# Changing a Nanobody One Residue at a Time Against an LprI-Domain Protein

The target is the lysozyme inhibitor LprI N-terminal domain-containing protein from *Methylobrevis pamukkalensis*, possibly shown as a single domain of it. The binder is a nanobody.

Target sequence: MRRMILIAAALLAGPATAGELPRFDPKSHCTRLASLSGGYSEGLFGICFRSEQSDYDELKARWSGIAESIATHCQRVATMGGGGSYGLLKICIDSEIRERETNSGAEFKF

Starting nanobody sequence: QVQLVESGGGLVQAGGSLRLSCAASGSISLMTYMGWYRQAPGKQRELVAAIFHGGPKYYADSVKGRFTLSRDNAKNTVYLQMNSLKPEDTAVYYCNVGAFGAYWGQGTQVTVSS

Predicted starting complex, target first:
């Protein structure tokens, strides 16, 4: 019997399979952002939370088509600061896809 | 490593304008959020305005209609245009960038005299 450890912290979450987008905690992420500098902002939380939802939906729709190496790399990037952010995950993935396309055409010139 | 440099502060009379800049340098290429905060003497730092990577902007009620955020992605720079300045806008203004965590600039002084 394989024990699946469900961990609240994204740093302890197991890697996502090719068919599953990792589960972060966007409420915790946006609460931290909204609480920067000693005051809680409902407006900042709301914009952050809706932005996270939009990024999650986009990633979910295309997740199975993302190369495993890019998905693995960007999951590490998106969780380096703690609980994870779908916004950071999406930006990382888009950047890595663009760089891979650039690199596939690159030639070293002696 | 990310370094943020704020500029554009100074002394201005009430009703005047200033434009703050926050330029990000170093290895950061992934910004989910850019915010301007301010701290007046004896007060807590407060959020002034913020922009998210997808374009949404937030303004504190006290500055709405007077301050405008804009972004130049090619220069990795965010601007805060401050119009119709009031003495209550006097503070040190800090930029803050969200990537893996929060990165803060050193601050730029804005002083609005009556």
């Amino acid at each position: 019997m394989r024990r699946m450890i469900l961990i609240a912290a994204a740093l302890l979450a197991g890697p996502a399979t090719a068919g599953e987008l990792p589960r972060f905690d966007p409420k915790s992420h946006c609460t931290r952002l909204a609480s920067l500098s000693g005051g809680y902002s409902e407006g900042l939380f709301g914009i952050c939370f809706r932005s996270e939802q939009s990024d999650y939906d986009e990633l979910k729709a295309r997740w199975s088509g993302i190369a495993e190496s890019i998905a693995t790399h960007c999951q590490r990037v998106a969780t380096m600061g703690g609980g994870g952010s779908y916004g950071l995950l999406k930006i990382c993935i888009d950047s890595e896809i663009r760089e891979r396309e650039t690199n596939s055409g690159a030639e070293f010139k002696f | 490593q990310v370094q943020l440099v704020e500029s554009g502060g100074g002394l201005v009379q009430a009703g005047g304008s200033l434009r703050l800049s926050c330029a990000a340098s170093g290895s950061i290429s992934l910004m989910t959020y850019m915010g301007w905060y301010r701290q007046a003497p004896g007060k807590q730092r407060e959020l002034v305005a913020a922009i998210f990577h997808g374009g949404p902007k937030y303004y504190a009620d006290s500055v709405k209609g007077r301050f405008t955020l804009s972004r130049d992605n090619a220069k990795n720079t965010v601007y805060l245009q401050m119009n119709s300045l009031k003495p209550e806008d006097t503070a040190v203004y800090y930029c803050n960038v969200g990537a893996f965590g929060a990165y803060w600039g050193q601050g730029t002084q804005v002083t609005v005299s009556s």

Every structure and every binding outcome described here is a computed prediction, not a measurement. Residues are numbered sequentially along each chain as shown, not by an antibody scheme.

The starting nanobody covers a largely greasy surface on the target's helices. In CDR1, binder L30 rests against target I91 and C92, T32 against L88 and I91, and Y33 against L33 and L44. In CDR2, F52 reaches L33, L44, I47 and C48, Y58 covers G43 and I47, and H53 touches I91 while hydrogen-bonding to D55. F100 in CDR3 meets V77 and M80. From the framework, Y37 and R45 contact S37, and L47 contacts L44.

Each candidate below adds one change to the current lead, which is the best design so far. At first, that is the starting nanobody.

## 1. F52->T

This change replaces a CDR2 phenylalanine with the smaller, partly polar threonine. Predicted affinity stays about the same, so the starting nanobody remains the current lead. F52 lies against target L33, L44, I47 and C48; T52 keeps only I47 from that group but touches and hydrogen-bonds to S51. The backbone of binder G54 also gains a hydrogen bond to S51, while L30 loses I91 and C92 and F100 loses V77. The new polar contacts may roughly offset the lost greasy ones.

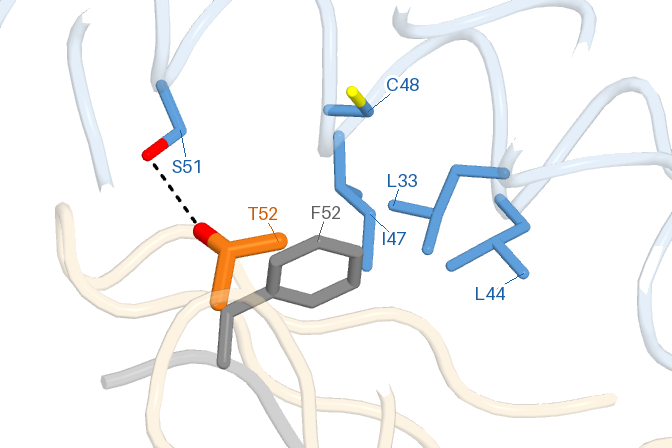
F52->T in close-up, with the old side chain in gray, the new one in orange and target residues L33, L44, I47, C48 and S51 in blue. Each close-up shows one of several predicted models, with close polar atoms joined by dashes; the description keeps to bonds found in a majority of the models.

## 2. F52->N

The same CDR2 position now receives asparagine, which is fully polar. The candidate is predicted to destabilize the complex severely, and the current lead stands. F52's contacts with target L33, L44, I47 and C48 are at stake, and the model offers no reliable placement for N52. A likely reason is that asparagine lacks the greasy methyl group that threonine can still offer this surface.

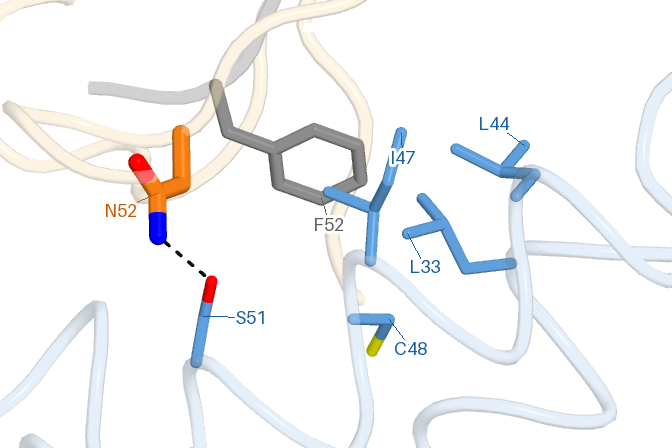
F52->N in close-up, with target residues L33, L44, I47, C48 and S51.

## 3. Y33->G

In CDR1, glycine takes the place of a tyrosine. The result is a plain predicted loss of affinity, and the change is not kept. Y33 rests on target L33 and L44, two greasy leucines. Glycine has no side chain to cover them, which probably accounts for the loss, although the model does not settle on a dependable position for G33.

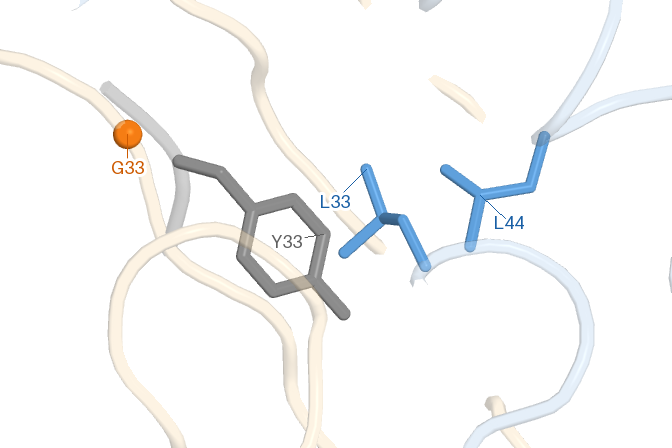
Y33->G in close-up, laid onto the earlier design's pose, with target residues L33 and L44.

## 4. Y33->M

Methionine now stands in for the same CDR1 tyrosine, keeping a sizeable, greasy side chain but no ring. Predicted affinity decreases clearly relative to the current lead, which is retained. Y33 covers target L33 and L44, while the placement of M33 is too uncertain to read contacts from. Greasiness alone may not be enough here; the flat aromatic ring seems to matter too.

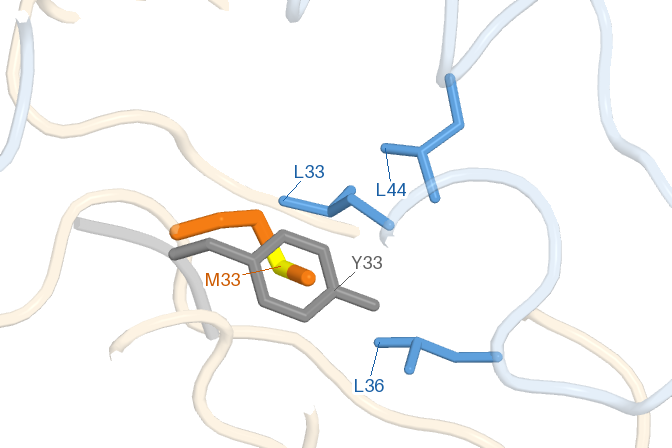
Y33->M in close-up, with target residues L33, L36 and L44.

## 5. N96->D

This CDR3 change swaps asparagine for aspartate, nearly the same size but negatively charged. It is predicted to destabilize the complex, and the current lead carries on unchanged. N96 makes only slight contact with target L36, and D96 has no trustworthy modelled position. Since size hardly differs, the added charge near a greasy leucine is the likeliest culprit.

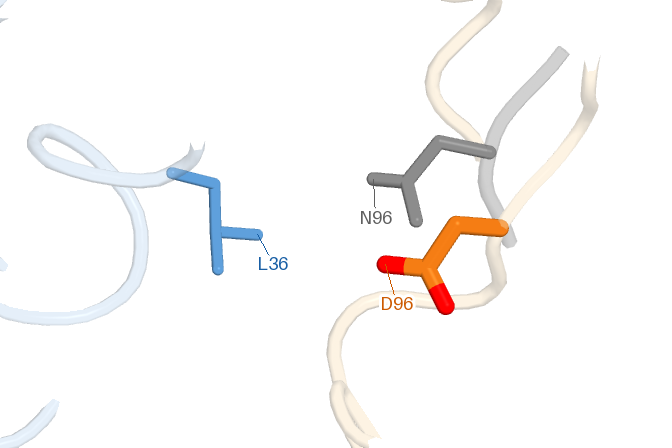
N96->D in close-up, with target residue L36.

## 6. N96->F

At the same CDR3 position, phenylalanine brings a large aromatic ring in place of asparagine. Again there is a plain predicted loss, and N96 stays. The original side chain only grazes target L36, so little direct contact is available to lose, and the pose of F96 is unresolved. The ring may simply be too bulky for this spot, but the contacts do not show it.

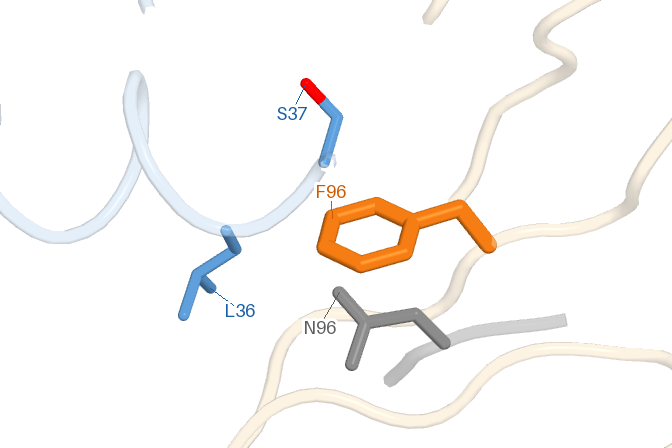
N96->F in close-up, with target residues L36 and S37.

## 7. Y58->D

Here a CDR2 tyrosine becomes a short, negatively charged aspartate. Predicted affinity decreases plainly against the current lead, so the tyrosine is kept. Y58 spreads over target G43 and I47. D58 cannot be placed with confidence, but it is smaller, has no ring and carries a charge, all poor substitutes for an aromatic side chain beside isoleucine.

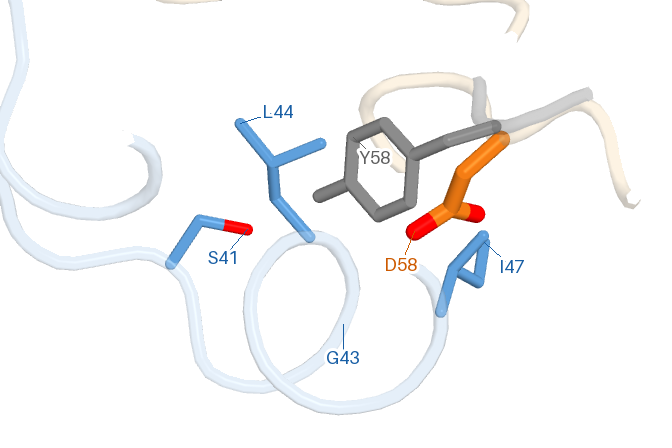
Y58->D in close-up, laid onto the earlier design's pose, with target residues S41, G43, L44 and I47.

## 8. Y58->N

Asparagine at the same CDR2 position is close in size to aspartate but uncharged. The predicted loss is large, and the current lead does not change. Y58's contacts with target G43 and I47 are again the ones at risk, with N58 left without a clear position. Charge cannot be the whole problem, then; losing the tyrosine's broad ring is the shared feature. Why asparagine fares worse than aspartate is not explained by the contacts.

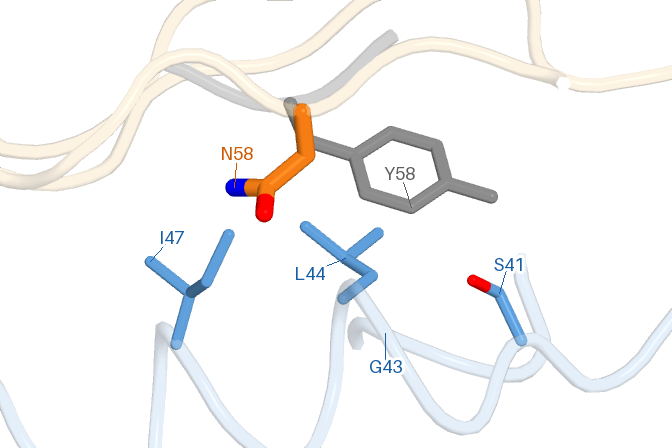
Y58->N in close-up, laid onto the earlier design's pose, with target residues S41, G43, L44 and I47.

## 9. H53->K

In CDR2, histidine gives way to lysine, which is longer and positively charged. The candidate is predicted to be far weaker than the current lead and is dropped. H53 does two jobs: it hydrogen-bonds to target D55 and lies against I91. Lysine might be expected to suit the acidic D55, yet no secure pose emerges for K53. Its flexible, charged chain is probably a poor replacement for the histidine ring beside I91.

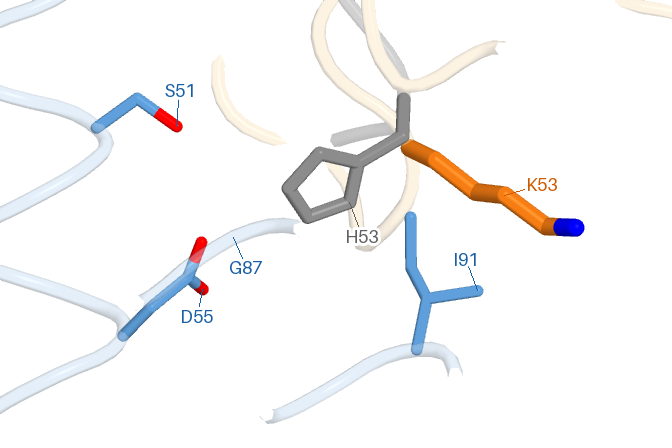
H53->K in close-up, with target residues S51, D55, G87 and I91.

## 10. A99->N

This CDR3 change turns a small alanine into a larger, polar asparagine. The prediction shows essentially no difference in affinity, and A99 is retained in the current lead. Both side chains make only slight contact with target L88. Nearby, binder F100 exchanges its contact with M80 for one with G81. So little changes at the interface that a neutral result is unsurprising.

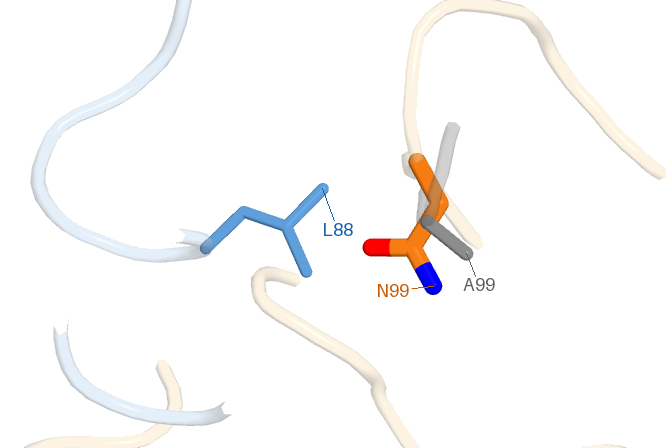
A99->N in close-up, with target residue L88.

## 11. P56->Y

In CDR2, tyrosine replaces a compact proline. This candidate is predicted to stabilize the complex, and it becomes the current lead, so Y56 is carried forward. P56 only brushes target I47, whereas Y56 lies over R50, S51 and S54. Binder A99 now contacts L88 more firmly and F100 gains G81, although L30 loses I91 and C92 and F100 loses V77. The larger aromatic side chain probably helps by covering surface that proline leaves open.

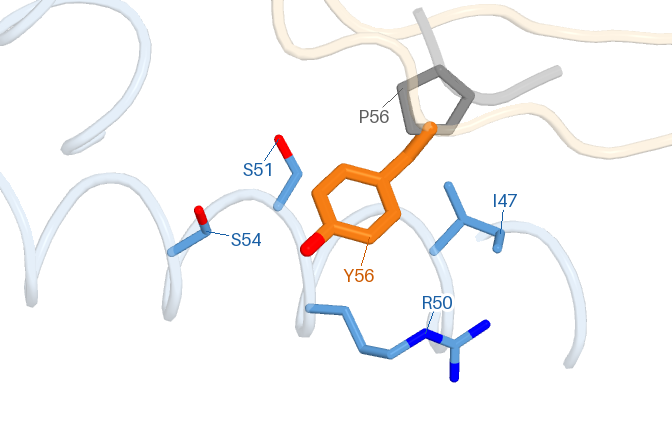
P56->Y in close-up, with target residues I47, R50, S51 and S54.

## 12. G98->R

With Y56 in place, this CDR3 change converts glycine to arginine, long and positively charged. Predicted affinity falls sharply, and the current lead keeps G98. The glycine makes no lasting contact with the target, while R98 only skims H29 and L33. Around it, L30 regains I91 and F100 regains V77, but A99 loses L88 and F100 loses both G81 and L88. The arginine's bulk probably disturbs its CDR3 neighbors without earning much contact itself.

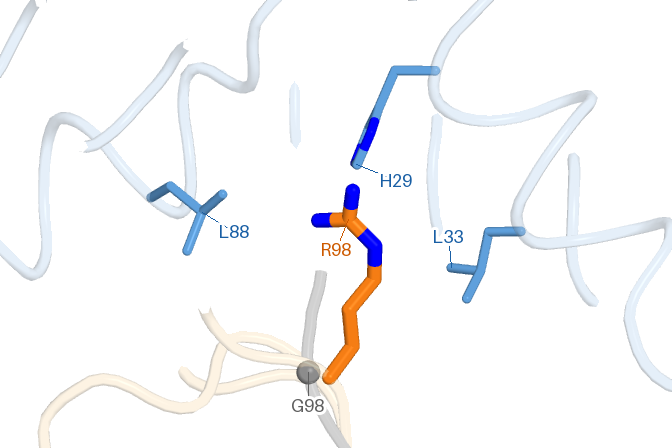
G98->R in close-up, with target residues H29, L33 and L88.

## 13. F52->E

CDR2 position 52 is changed again, this time from phenylalanine to negatively charged glutamate. There is a large predicted loss against the current lead, and F52 stays. In this lead, F52 touches target S51 as well as L33, L44, I47 and C48. No believable position is found for E52, but a charged group is expected to sit badly against so greasy a surface.

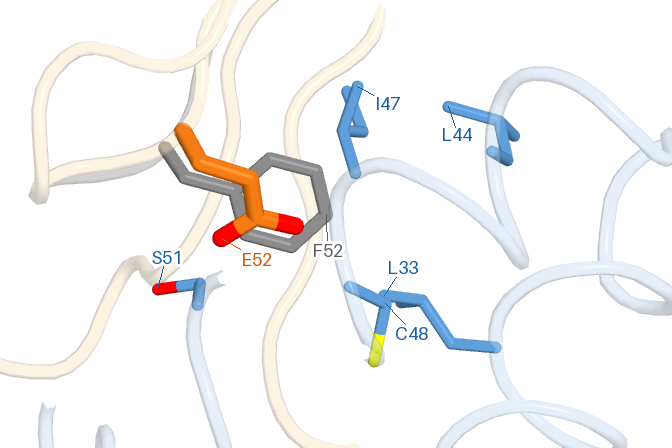
F52->E in close-up, with target residues L33, L44, I47, C48 and S51.

## 14. Y33->N

Back in CDR1, asparagine replaces the tyrosine at position 33. The complex is predicted to be strongly destabilized, leaving the current lead as it was. Y33 still covers target L33 and L44, and N33 has no well-defined placement. A short, polar side chain is a poor match for two leucines, which is the probable reason.

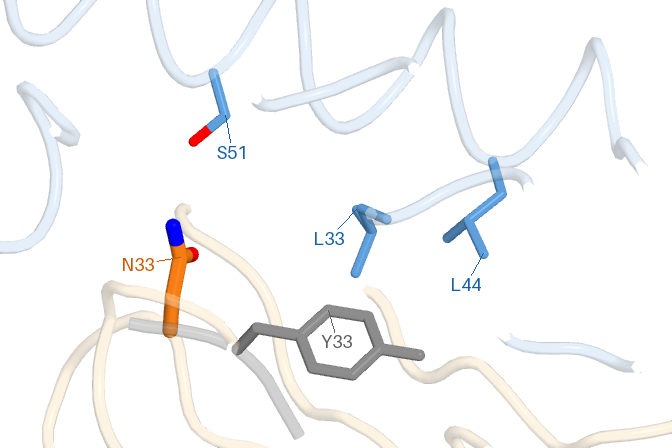
Y33->N in close-up, with target residues L33, L44 and S51.

## 15. Y33->I

Isoleucine at the same CDR1 position is greasy, but branched and without a ring. Even so, predicted affinity drops heavily compared with the current lead, and Y33 remains. The tyrosine's contacts with target L33 and L44 have no confirmed replacement, as I33 is not reliably positioned. As with methionine, a greasy character does not seem to make up for the missing aromatic ring.

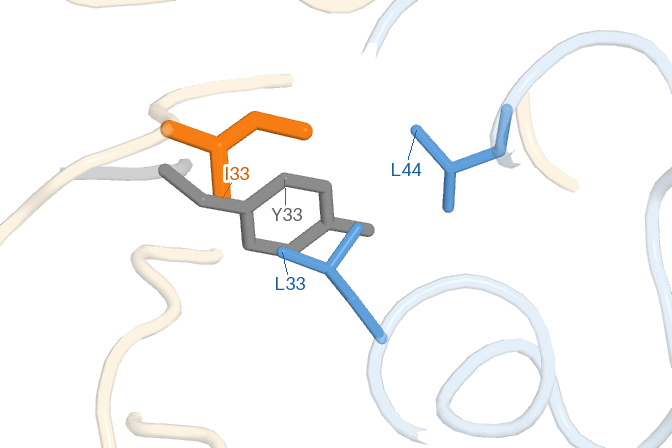
Y33->I in close-up, with target residues L33 and L44.

## 16. G54->N

In CDR2, asparagine takes the place of glycine, adding a polar side chain. This gives a predicted gain in affinity, and the current lead now carries both Y56 and N54. G54 has no lasting contact with the target in the previous lead. N54 touches S51, and its side chain hydrogen-bonds to S51, to the backbone of S51 and to D55. Its polar group plausibly suits this polar patch.

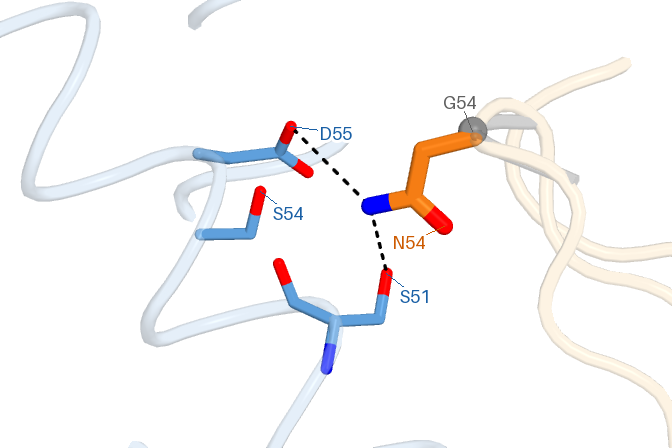
G54->N in close-up, with target residues S51, S54 and D55.

## 17. Y33->D

Aspartate, short and negatively charged, now replaces the CDR1 tyrosine in the updated lead. The predicted loss is large, and the change is rejected. Here Y33 contacts target L33, while D33 cannot be located with any certainty. A small charged group offers little to a leucine, so the outcome fits simple chemistry.

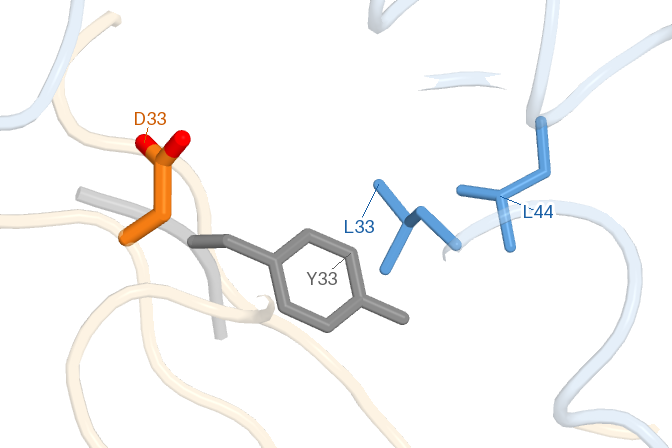
Y33->D in close-up, with target residues L33 and L44.

## 18. Y33->E

Glutamate carries the same charge as aspartate at this CDR1 position but has a longer side chain. The candidate is still predicted to bind less well than the current lead, by a plain margin, and Y33 is kept. E33 does preserve contact with target L33, and F100 gains V77. Those contacts evidently do not compensate, perhaps because a charged chain is a weaker partner for leucine than an aromatic ring.

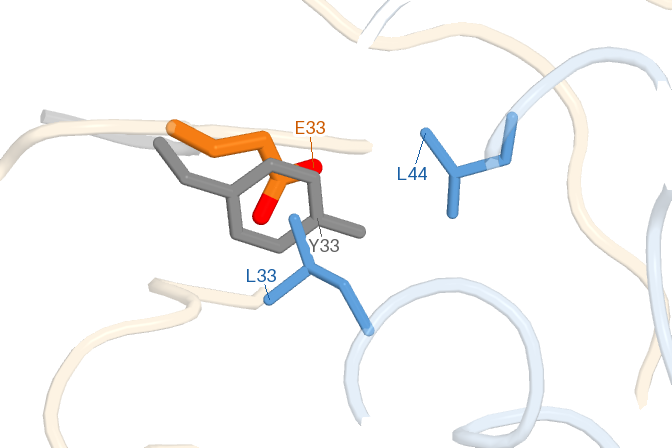
Y33->E in close-up, with target residues L33 and L44.

## 19. A102->E

This CDR3 change replaces small, neutral alanine with negatively charged glutamate. It is predicted to stabilize the complex, and E102 joins Y56 and N54 in the current lead. Neither A102 nor E102 makes a lasting contact with the target. The one recorded difference is that framework residue R45 again touches target S37. That is thin evidence, and the contacts do not really explain the gain.

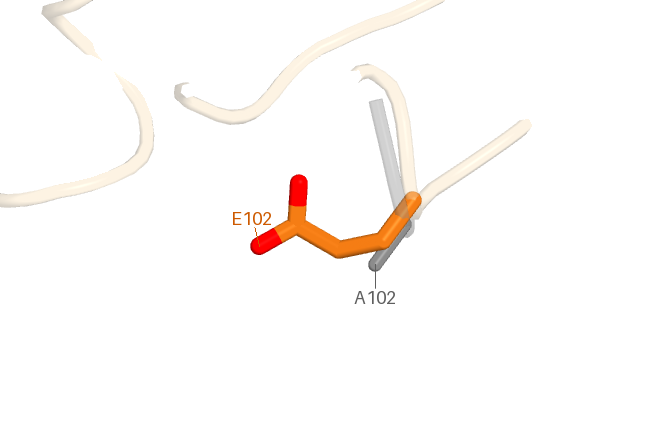
A102->E in close-up, with no target residue near enough to be drawn.

## The best design

The overall best design is this last lead, carrying P56->Y, G54->N and A102->E. Its predicted affinity is far higher than that of the starting nanobody, and its interface is modelled with confidence.

Final nanobody sequence: QVQLVESGGGLVQAGGSLRLSCAASGSISLMTYMGWYRQAPGKQRELVAAIFHNGYKYYADSVKGRFTLSRDNAKNTVYLQMNSLKPEDTAVYYCNVGAFGEYWGQGTQVTVSS

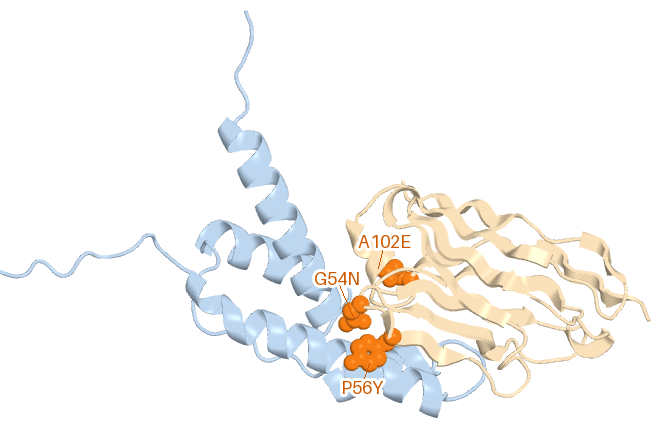
The whole final complex, with the target in pale blue, the binder in pale orange and the side chains that differ from the start shown as orange spheres.

## What this target wants from a binder

The predictions favor aromatic side chains over the target's greasy helical surface. Binder position 33 is the clearest case: tyrosine, set against target L33 and L44, outperforms glycine, methionine, isoleucine, asparagine, aspartate and glutamate. Position 58 also favors tyrosine, over G43 and I47, with both small polar replacements predicted to be worse.

Position 52 is less strict. Phenylalanine suits L33, L44, I47 and C48, and threonine performs about equally in the starting design, but asparagine and glutamate are strongly disfavored.

Beside this surface lies a more polar edge, where CDR2 does further work. Histidine at 53 pairs with D55 and covers I91, and lysine is a poor substitute. Asparagine at 54 suits S51 and D55, while a large aromatic residue at 56 suits R50, S51 and S54. Each of these last two changes brings a predicted gain on its own step.

In CDR3, the predictions favor leaving N96 and G98 alone: a charge or a large ring at 96, and a long charged chain at 98, all cost affinity. Position 99 tolerates alanine or asparagine, at least in the starting design. Glutamate at 102 helps for reasons the contacts leave open, so it is a weaker basis for a general rule. F100 makes many contacts in the final model, but no change there is tried, so its importance remains an inference.